# Substitutions in a helical minibinder against an actinomycete DNA hydrolase

The starting design was a 74-residue minibinder that laid two helices against a largely loop-built surface of a DNA hydrolase from Actinomycetes, whose sequence here may represent a single domain. None of these binders was made or assayed, so every structure and outcome is a prediction.

Target sequence: MTCTETFEAIRYTADVVVTTTDGYVLLIERGWEPFKGQWALPGGHVDPGETSRAAAARELAEEAGVHAAPEELDQVGTFDRPDRDPRGRYVTVAYRLTVIPGTIVEAGDDATNARWWPLSDLPPLAFDHADILAAVALI

Starting design: MSRAELEREAVRVARKIEQRIVNIPQYREIVARKIAAGELTGRERRRALLQLRMAGIRLERSQAKYAEIIRRLQ

Co-folded model of the target and the binder:
Amino acid sequence: MTCTETFEAIRYTADVVVTTTDGYVLLIERGWEPFKGQWALPGGHVDPGETSRAAAARELAEEAGVHAAPEELDQVGTFDRPDRDPRGRYVTVAYRLTVIPGTIVEAGDDATNARWWPLSDLPPLAFDHADILAAVALI
Amino acid sequence: MSRAELEREAVRVARKIEQRIVNIPQYREIVARKIAAGELTGRERRRALLQLRMAGIRLERSQAKYAEIIRRLQ
């Protein structure tokens, strides 16, 4: 008997919720569609041979200038709603990191801006990133 | 890069420089106080010191970039 398996093509990403102890979260302003001009968590595609934890740390440094070892990131969960990304089927692993107030950030080449936003007054967020932030708040 | 593009880039880089001139001393003071109080140890201390070092390096790079842009606009 021969079985044929069909696999859905999935884009594998990682995102990071970086907060300060005084109630701010780090967001980047998207420079490209989808959601151009809206704010998002730092993150991006997991490269071949890379874990999502390593990708999260790498993307955080590249997009926002925050340098953390992968082991400093705590995994929050996996977010896989089929329609969370208009470009296709995306699955992200979300991580969290707490940093001290005043941590200096720097937008990377692909982001228009990187800023601290008060958790009490968030801008509209790209993708399902509001759900990711809500999940972090419950843990 | 056109003259208009260089002028826009000069404004963007100047804004970053102004932010860092203000933010770096403030951050340095926070880190120093927390280290002295024993509130930053291990990986947190190393990360904070690295962030401070990288901010200084980026400020120097931005200042050099700004000077080059101004030279090209003359």

Binder helix 1 followed the target loop from I100 to E106, with Y27 lying along it. Helix 2 faced the target's G65 to A68 segment, reaching E72 through R47 and E106 through R58. Each variant was built on the best design so far, called the template, and compared with it.

## R47Y/A55V/R58Y

Binder R47 formed a salt bridge with target E72, A55 touched I104, and R58 hydrogen-bonded to G65 and H67. The modelled interface deteriorated, and the template was kept. V55 still met I104, but the tyrosines merely packed, Y47 against target L97 and Y58 against H67. Losing the arginines' polar contacts probably outweighed the new salt bridges from binder R43 to target E72 and D74.

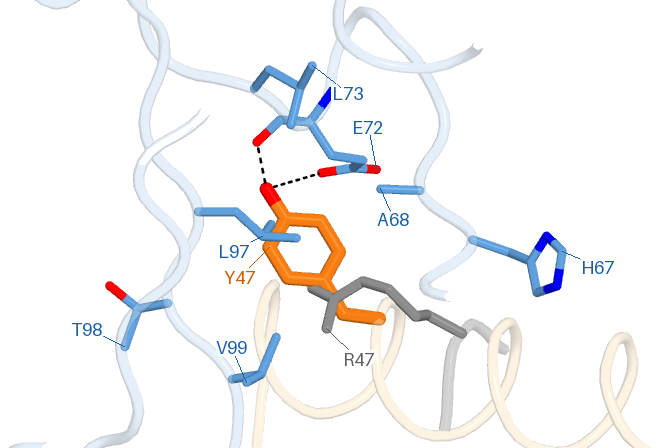
R47Y near target H67, E72 and L97, with the old side chain gray, the new one orange and target residues blue. The close-ups each come from a single predicted structure, whose polar contacts are dashed; the text goes by what most predictions agree on, which may be fewer bonds.

## Q51N

Binder Q51, in helix 2, hydrogen-bonded to the target backbone at G65, H67 and I104. Shortening it by one methylene was predicted to boost binding greatly, and this variant became the template. N51 kept only the backbone bond to H67 and rested against that residue. The contacts do not explain so large a gain, though the shorter amide may fit with less strain.

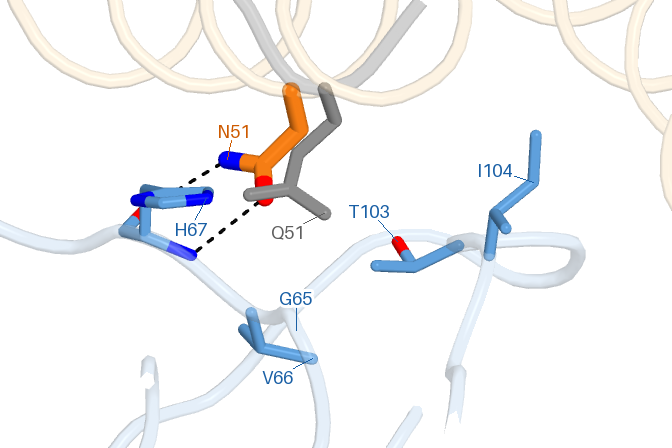
Q51N beside target G65, V66, H67 and I104.

## R12E/Y27D/L50E

Binder Y27 covered target I100 and G102 to I104, L50 leaned on H67, and R12 had no stable partner. The variant came out far behind in the prediction, with no reliable docking arrangement. Putting carboxylates in place of two packing side chains plausibly removed nonpolar cover and brought negative charge toward an already acidic site.

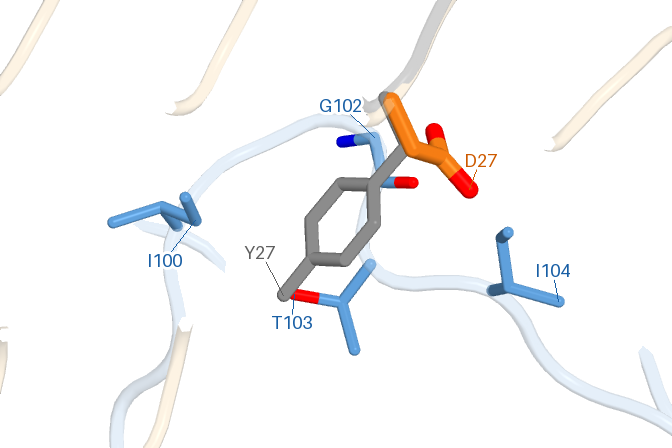
Y27D, overlaid on the template's pose, with target I100, G102, T103 and I104.

## R20Q/K34R/K65R

Binder R20 touched target I104, bonded to the V105 backbone and paired with E106. K34 lay against target I100, while binder K65 made no lasting contact. The calculation favored this combination, and all three substitutions were carried forward. Q20 hydrogen-bonded to target E106, R34 stayed on I100, and R65 remained free. Binder R58 also packed against E106, perhaps with less competition from a neighboring arginine, but no single substitution can be credited.

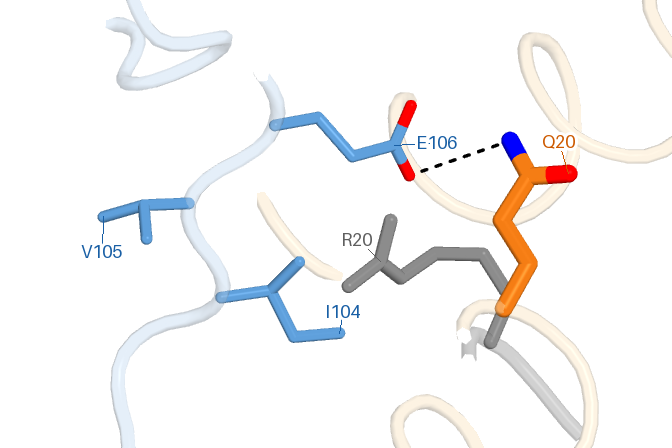
R20Q next to target I104, V105 and E106.

## N23L/I30L/R58H

Binder N23 rested on target I104, I30 grazed the I100 to G102 stretch, and R58 linked G65, H67 and E106. These substitutions were predicted to diminish binding sharply. Both leucines behaved much like their predecessors. H58 hydrogen-bonded to target E106 but lost the salt bridge and the bonds to G65 and H67, suggesting that histidine lacked the necessary reach and charge.

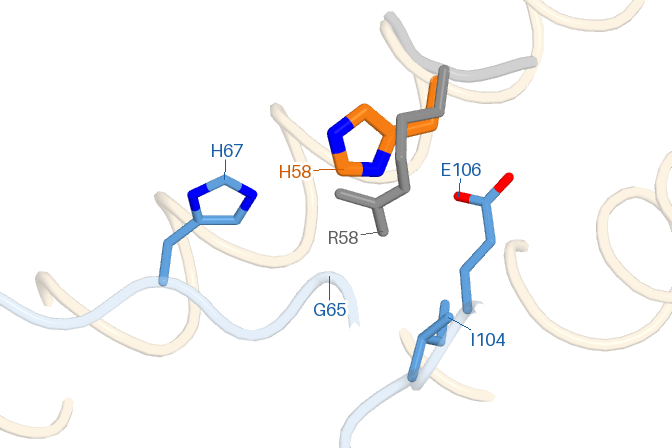
R58H among target G65, H67, I104 and E106.

## Y27S/N51F/A55I

Binder Y27 lay along the target's I100 to I104 loop, N51 held the H67 backbone, and A55 only brushed I104. The calculation strongly disfavored the variant and could not place it with confidence. Serine offers little packing surface, and phenylalanine cannot replace an amide's hydrogen bond, so both helices may have lost their footing.

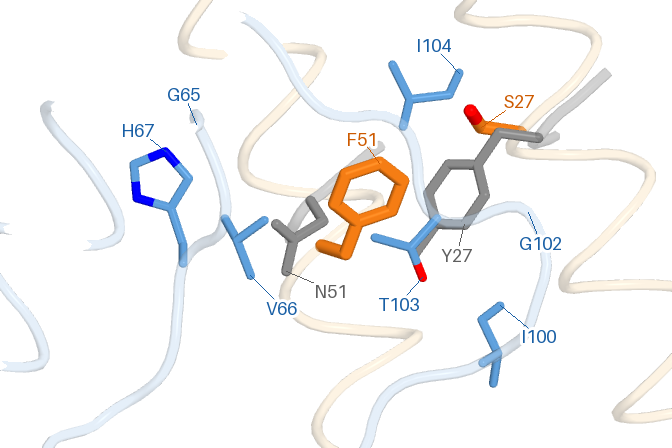
N51F and Y27S with target H67, I100, G102 and I104.

## Q20R/R34A/R43G

Binder Q20 hydrogen-bonded to target E106, R34 touched I100, and R43 lay against E72. This variant fell behind in the prediction. R20 regained its salt bridge with target E106 while R58 lost its own, as though they competed. Binder A34 and L40 both came away from target I100, and G43 scarcely reached E72. Uncovering I100 may have contributed, as may placing glycine in a helix.

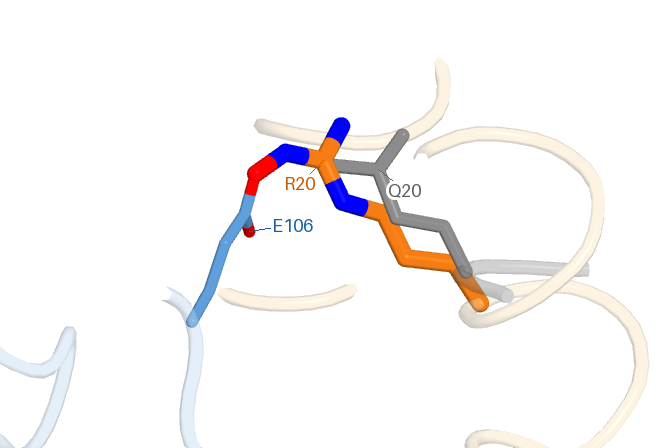
Q20R beside target E106.

## E29G

Binder E29, in helix 1, had no persistent contact with the target. Predicted binding was essentially unchanged by glycine, and the template stayed. G29 made no contact either, consistent with a position outside the interface.

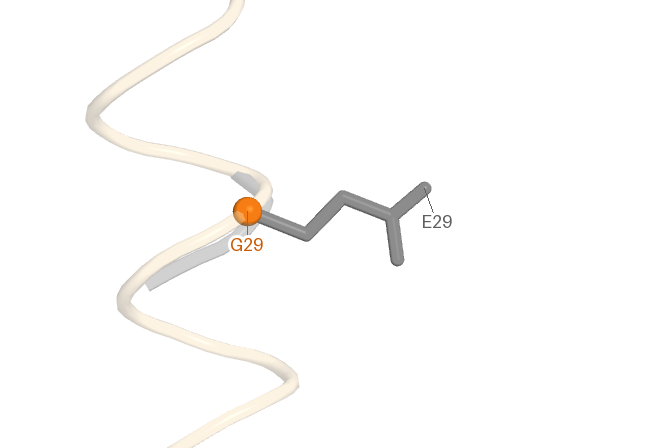
E29G, with no target residue near enough to be drawn.

## I21K/Y27W/L59H

Of these binder residues only Y27 engaged the target, along I100 and G102 to I104. The modelled interface improved, and the triple variant became the template. W27 covered the same residues, and binder I30 and K16 settled against target G102 and E106, respectively, although R58 lost its bond to G65. The broader indole may suit the flat surface around a glycine, but K21 and H59, despite making no stable contact, could have acted indirectly.

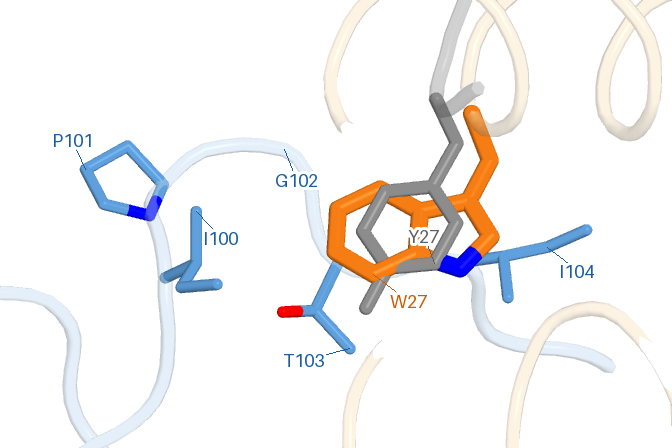
Y27W against the target loop from I100 to I104.

## R43V

Binder R43, in helix 2, packed against target E72 without forming a salt bridge. Valine came out level in the prediction and was not adopted. V43 still touched E72, so arginine's charge appeared dispensable here.

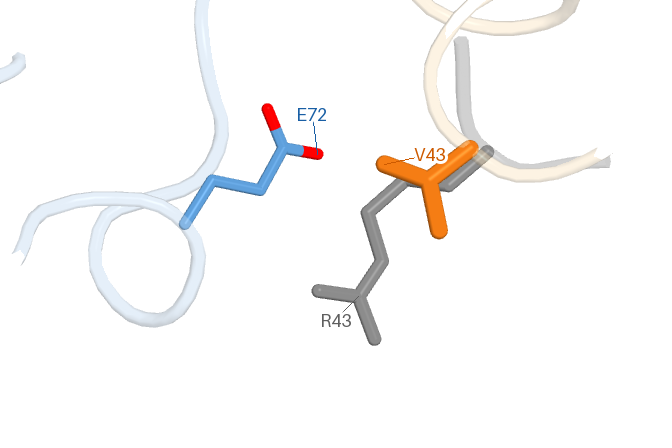
R43V next to target E72.

## W27F/R34Y/R43A

Binder W27 lay on the target's I100 to I104 loop, R34 on I100, and R43 on E72. The calculation showed no clear preference, leaving the template in place. F27 retained the loop contacts and Y34 met I100, while A43 barely reached E72. Position 27 thus seemed to accept different aromatic rings, which weakens the case for tryptophan alone driving the earlier gain.

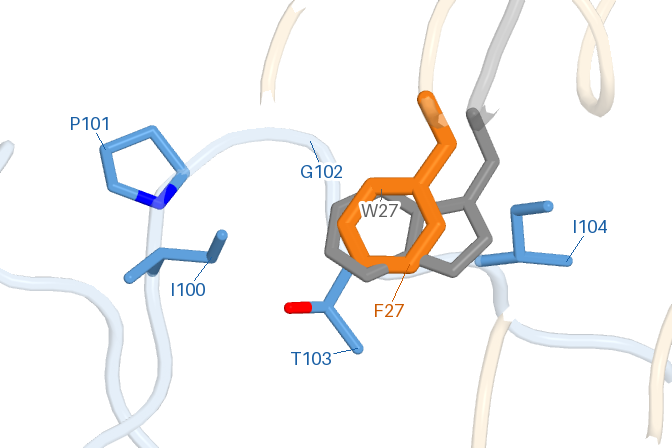
W27F along target I100, G102, T103 and I104.

## R34S/L40Y/R58T

Binder R34 and the loop residue L40 shared target I100, while R58 bonded to H67 and paired with E106. The variant was heavily disfavored by the calculation, and no dependable binding mode emerged. Threonine is presumably too short to span H67 and E106, and the packing around I100 may have been disturbed as well.

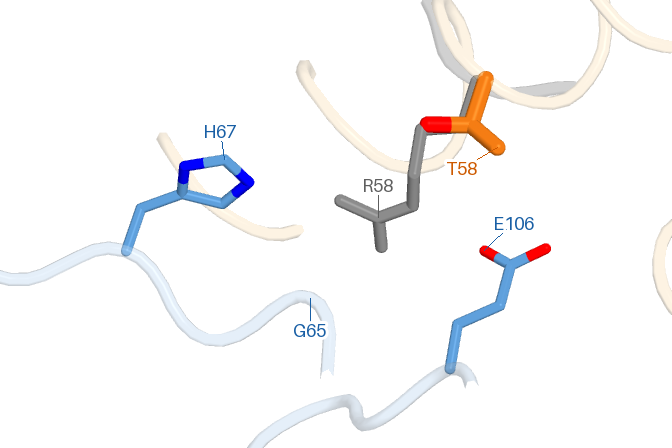
R58T near target G65, H67 and E106.

## R43W/R47K/R58Q

Binder R43 touched target E72, R47 paired with E72 and bonded to the T98 backbone, and R58 connected H67 with E106. Replacing all three was predicted to diminish binding severely, leaving the binder's position uncertain. Lysine keeps the charge but lacks arginine's fan of hydrogen-bond donors, and glutamine cannot form a salt bridge. Either shortcoming, or the bulk of W43, could have been responsible.

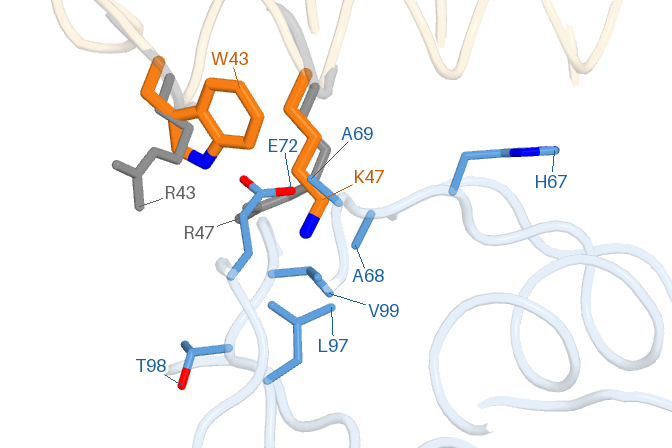
R47K and R43W, superimposed on the template's pose, with target A68, E72 and T98.

## I30L/L50I/N51D

Binder I30 touched target G102, while L50 and N51 both met H67, the latter through a backbone hydrogen bond. Conservative as the substitutions looked, the variant landed far behind in the prediction, without a credible docked structure. Aspartate matches asparagine's shape but trades its hydrogen-bond donor for a charge, probably a poor exchange against backbone. The altered branching at 30 and 50 may also have mattered.

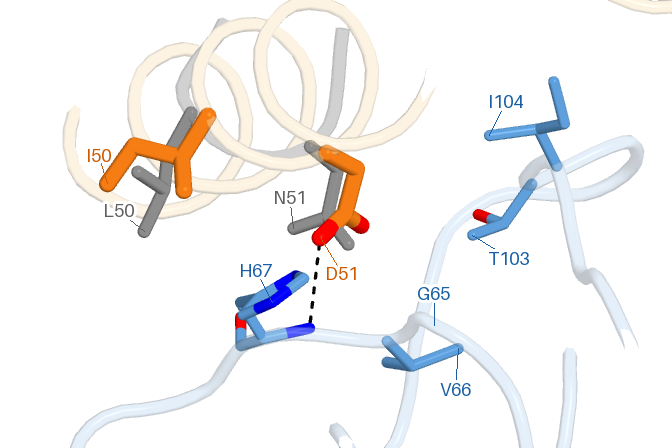
N51D and L50I beside target G65, V66 and H67.

## R47L/A48Y/N51T

Binder R47 engaged target A68, E72 and T98, N51 held H67, and A48 had no regular partner. The modelled interface deteriorated drastically, to the point that no pose could be trusted. Leucine cannot supply R47's polar bonds and threonine may not reach the H67 backbone, while the neighboring tyrosine could have added crowding.

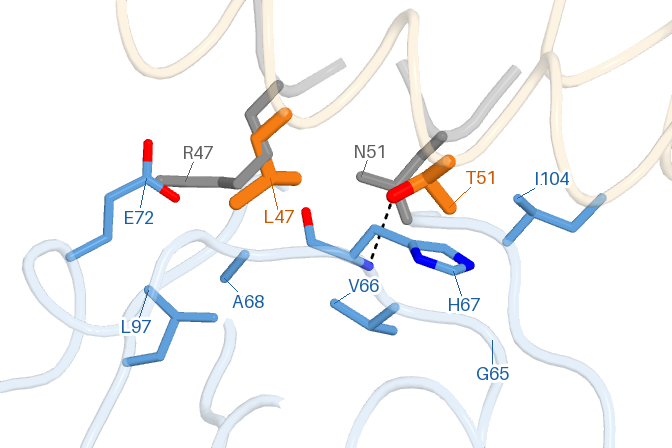
R47L and N51T with target H67, A68, E72 and L97.

## K16R

Binder K16, in helix 1, lay against target E106 and formed a salt bridge with D109. Arginine left predicted binding about where it was, so lysine was retained. R16 reproduced both contacts, suggesting that either long, positive side chain would serve.

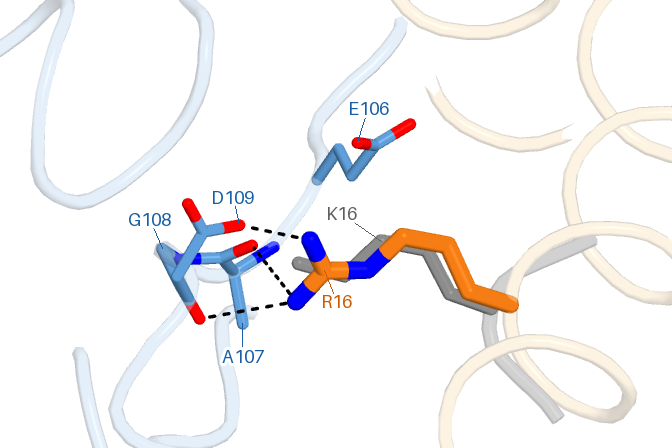
K16R beside target E106 and D109.

## R34M/L40F/R47T

Binder R34 and L40 packed against target I100, and R47 bonded to E72 and T98. The calculation disfavored this variant. M34 and F40 both kept contact with I100, and F40 added P101, but T47 hardly reached the target. Binder Q20 also let go of target E106, which N23 picked up. The extra nonpolar packing apparently could not offset the lost polar bonds.

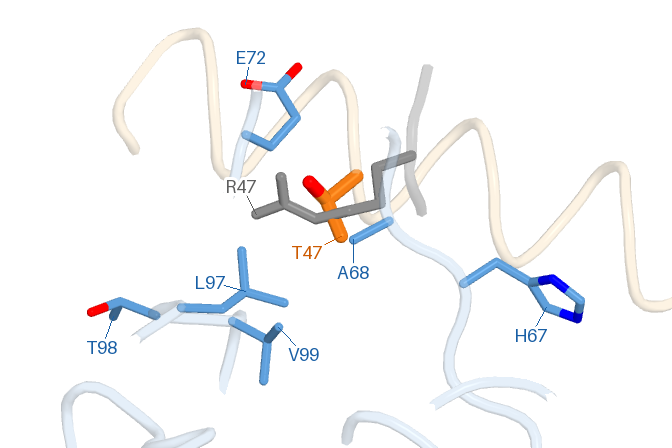
R47T near target H67, E72, L97 and V99.

## I30A/R47Q/R58K

Binder I30 rested on target G102, while R47 and R58 formed salt bridges with E72 and E106, respectively. Predicted binding diminished steeply. Q47 hydrogen-bonded to target E72 and K58 to H67, but both salt bridges disappeared, and A30 lost contact. These partial mimics probably could not engage several partners at once as the arginines had.

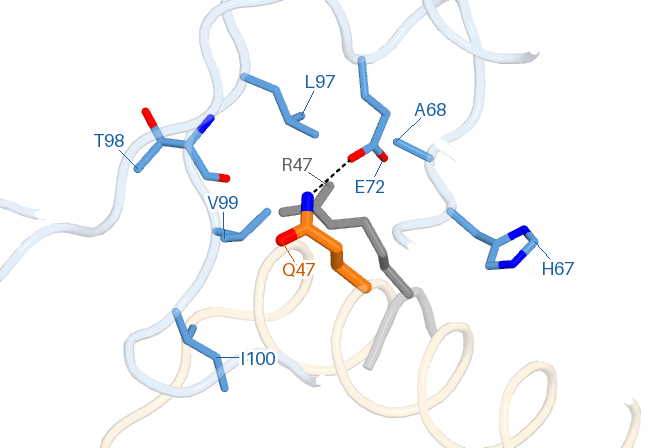
R47Q among target A68, E72, T98 and V99.

## The resulting design

The best design overall was the template established by I21K/Y27W/L59H, which also carried Q51N and R20Q/K34R/K65R. It came out far ahead of the starting design in the prediction, with a confidently modelled interface.

Final sequence: MSRAELEREAVRVARKIEQQKVNIPQWREIVARRIAAGELTGRERRRALLNLRMAGIRHERSQARYAEIIRRLQ

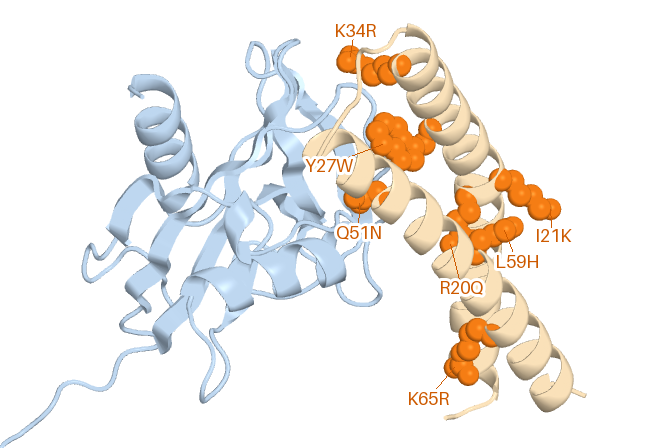
The final complex, with the target pale blue, the binder pale orange and side chains that differ from the start shown as orange spheres.

## What the predictions favor against this target

On helix 2, the predictions favored a short, neutral amide at binder position 51 to hydrogen-bond with the target's H67 backbone, with L50 and M54 packing on the same histidine. Q51N was the only gain traceable to one substitution. They also favored arginine on either side, R47 for target E72 and T98, and R58 for H67 and E106. Every variant replacing either arginine fell behind, even with lysine, although each carried other substitutions too.

On helix 1, the calculation preferred an aromatic ring at binder position 27 over the target's I100 to I104 loop, and side chains long enough at 34 and in the loop at 40 to cover I100. The acidic end of the site was served by lysine or arginine at 16, facing target D109, and glutamine at 20, facing E106. Binder positions 29 and 43 tolerated the single substitutions tried.

The choices to avoid, judging from these mostly combined substitutions, were small or acidic residues at 27, acidic, bulky or branched replacements at 51, and anything that gave up the salt bridges at 47 and 58.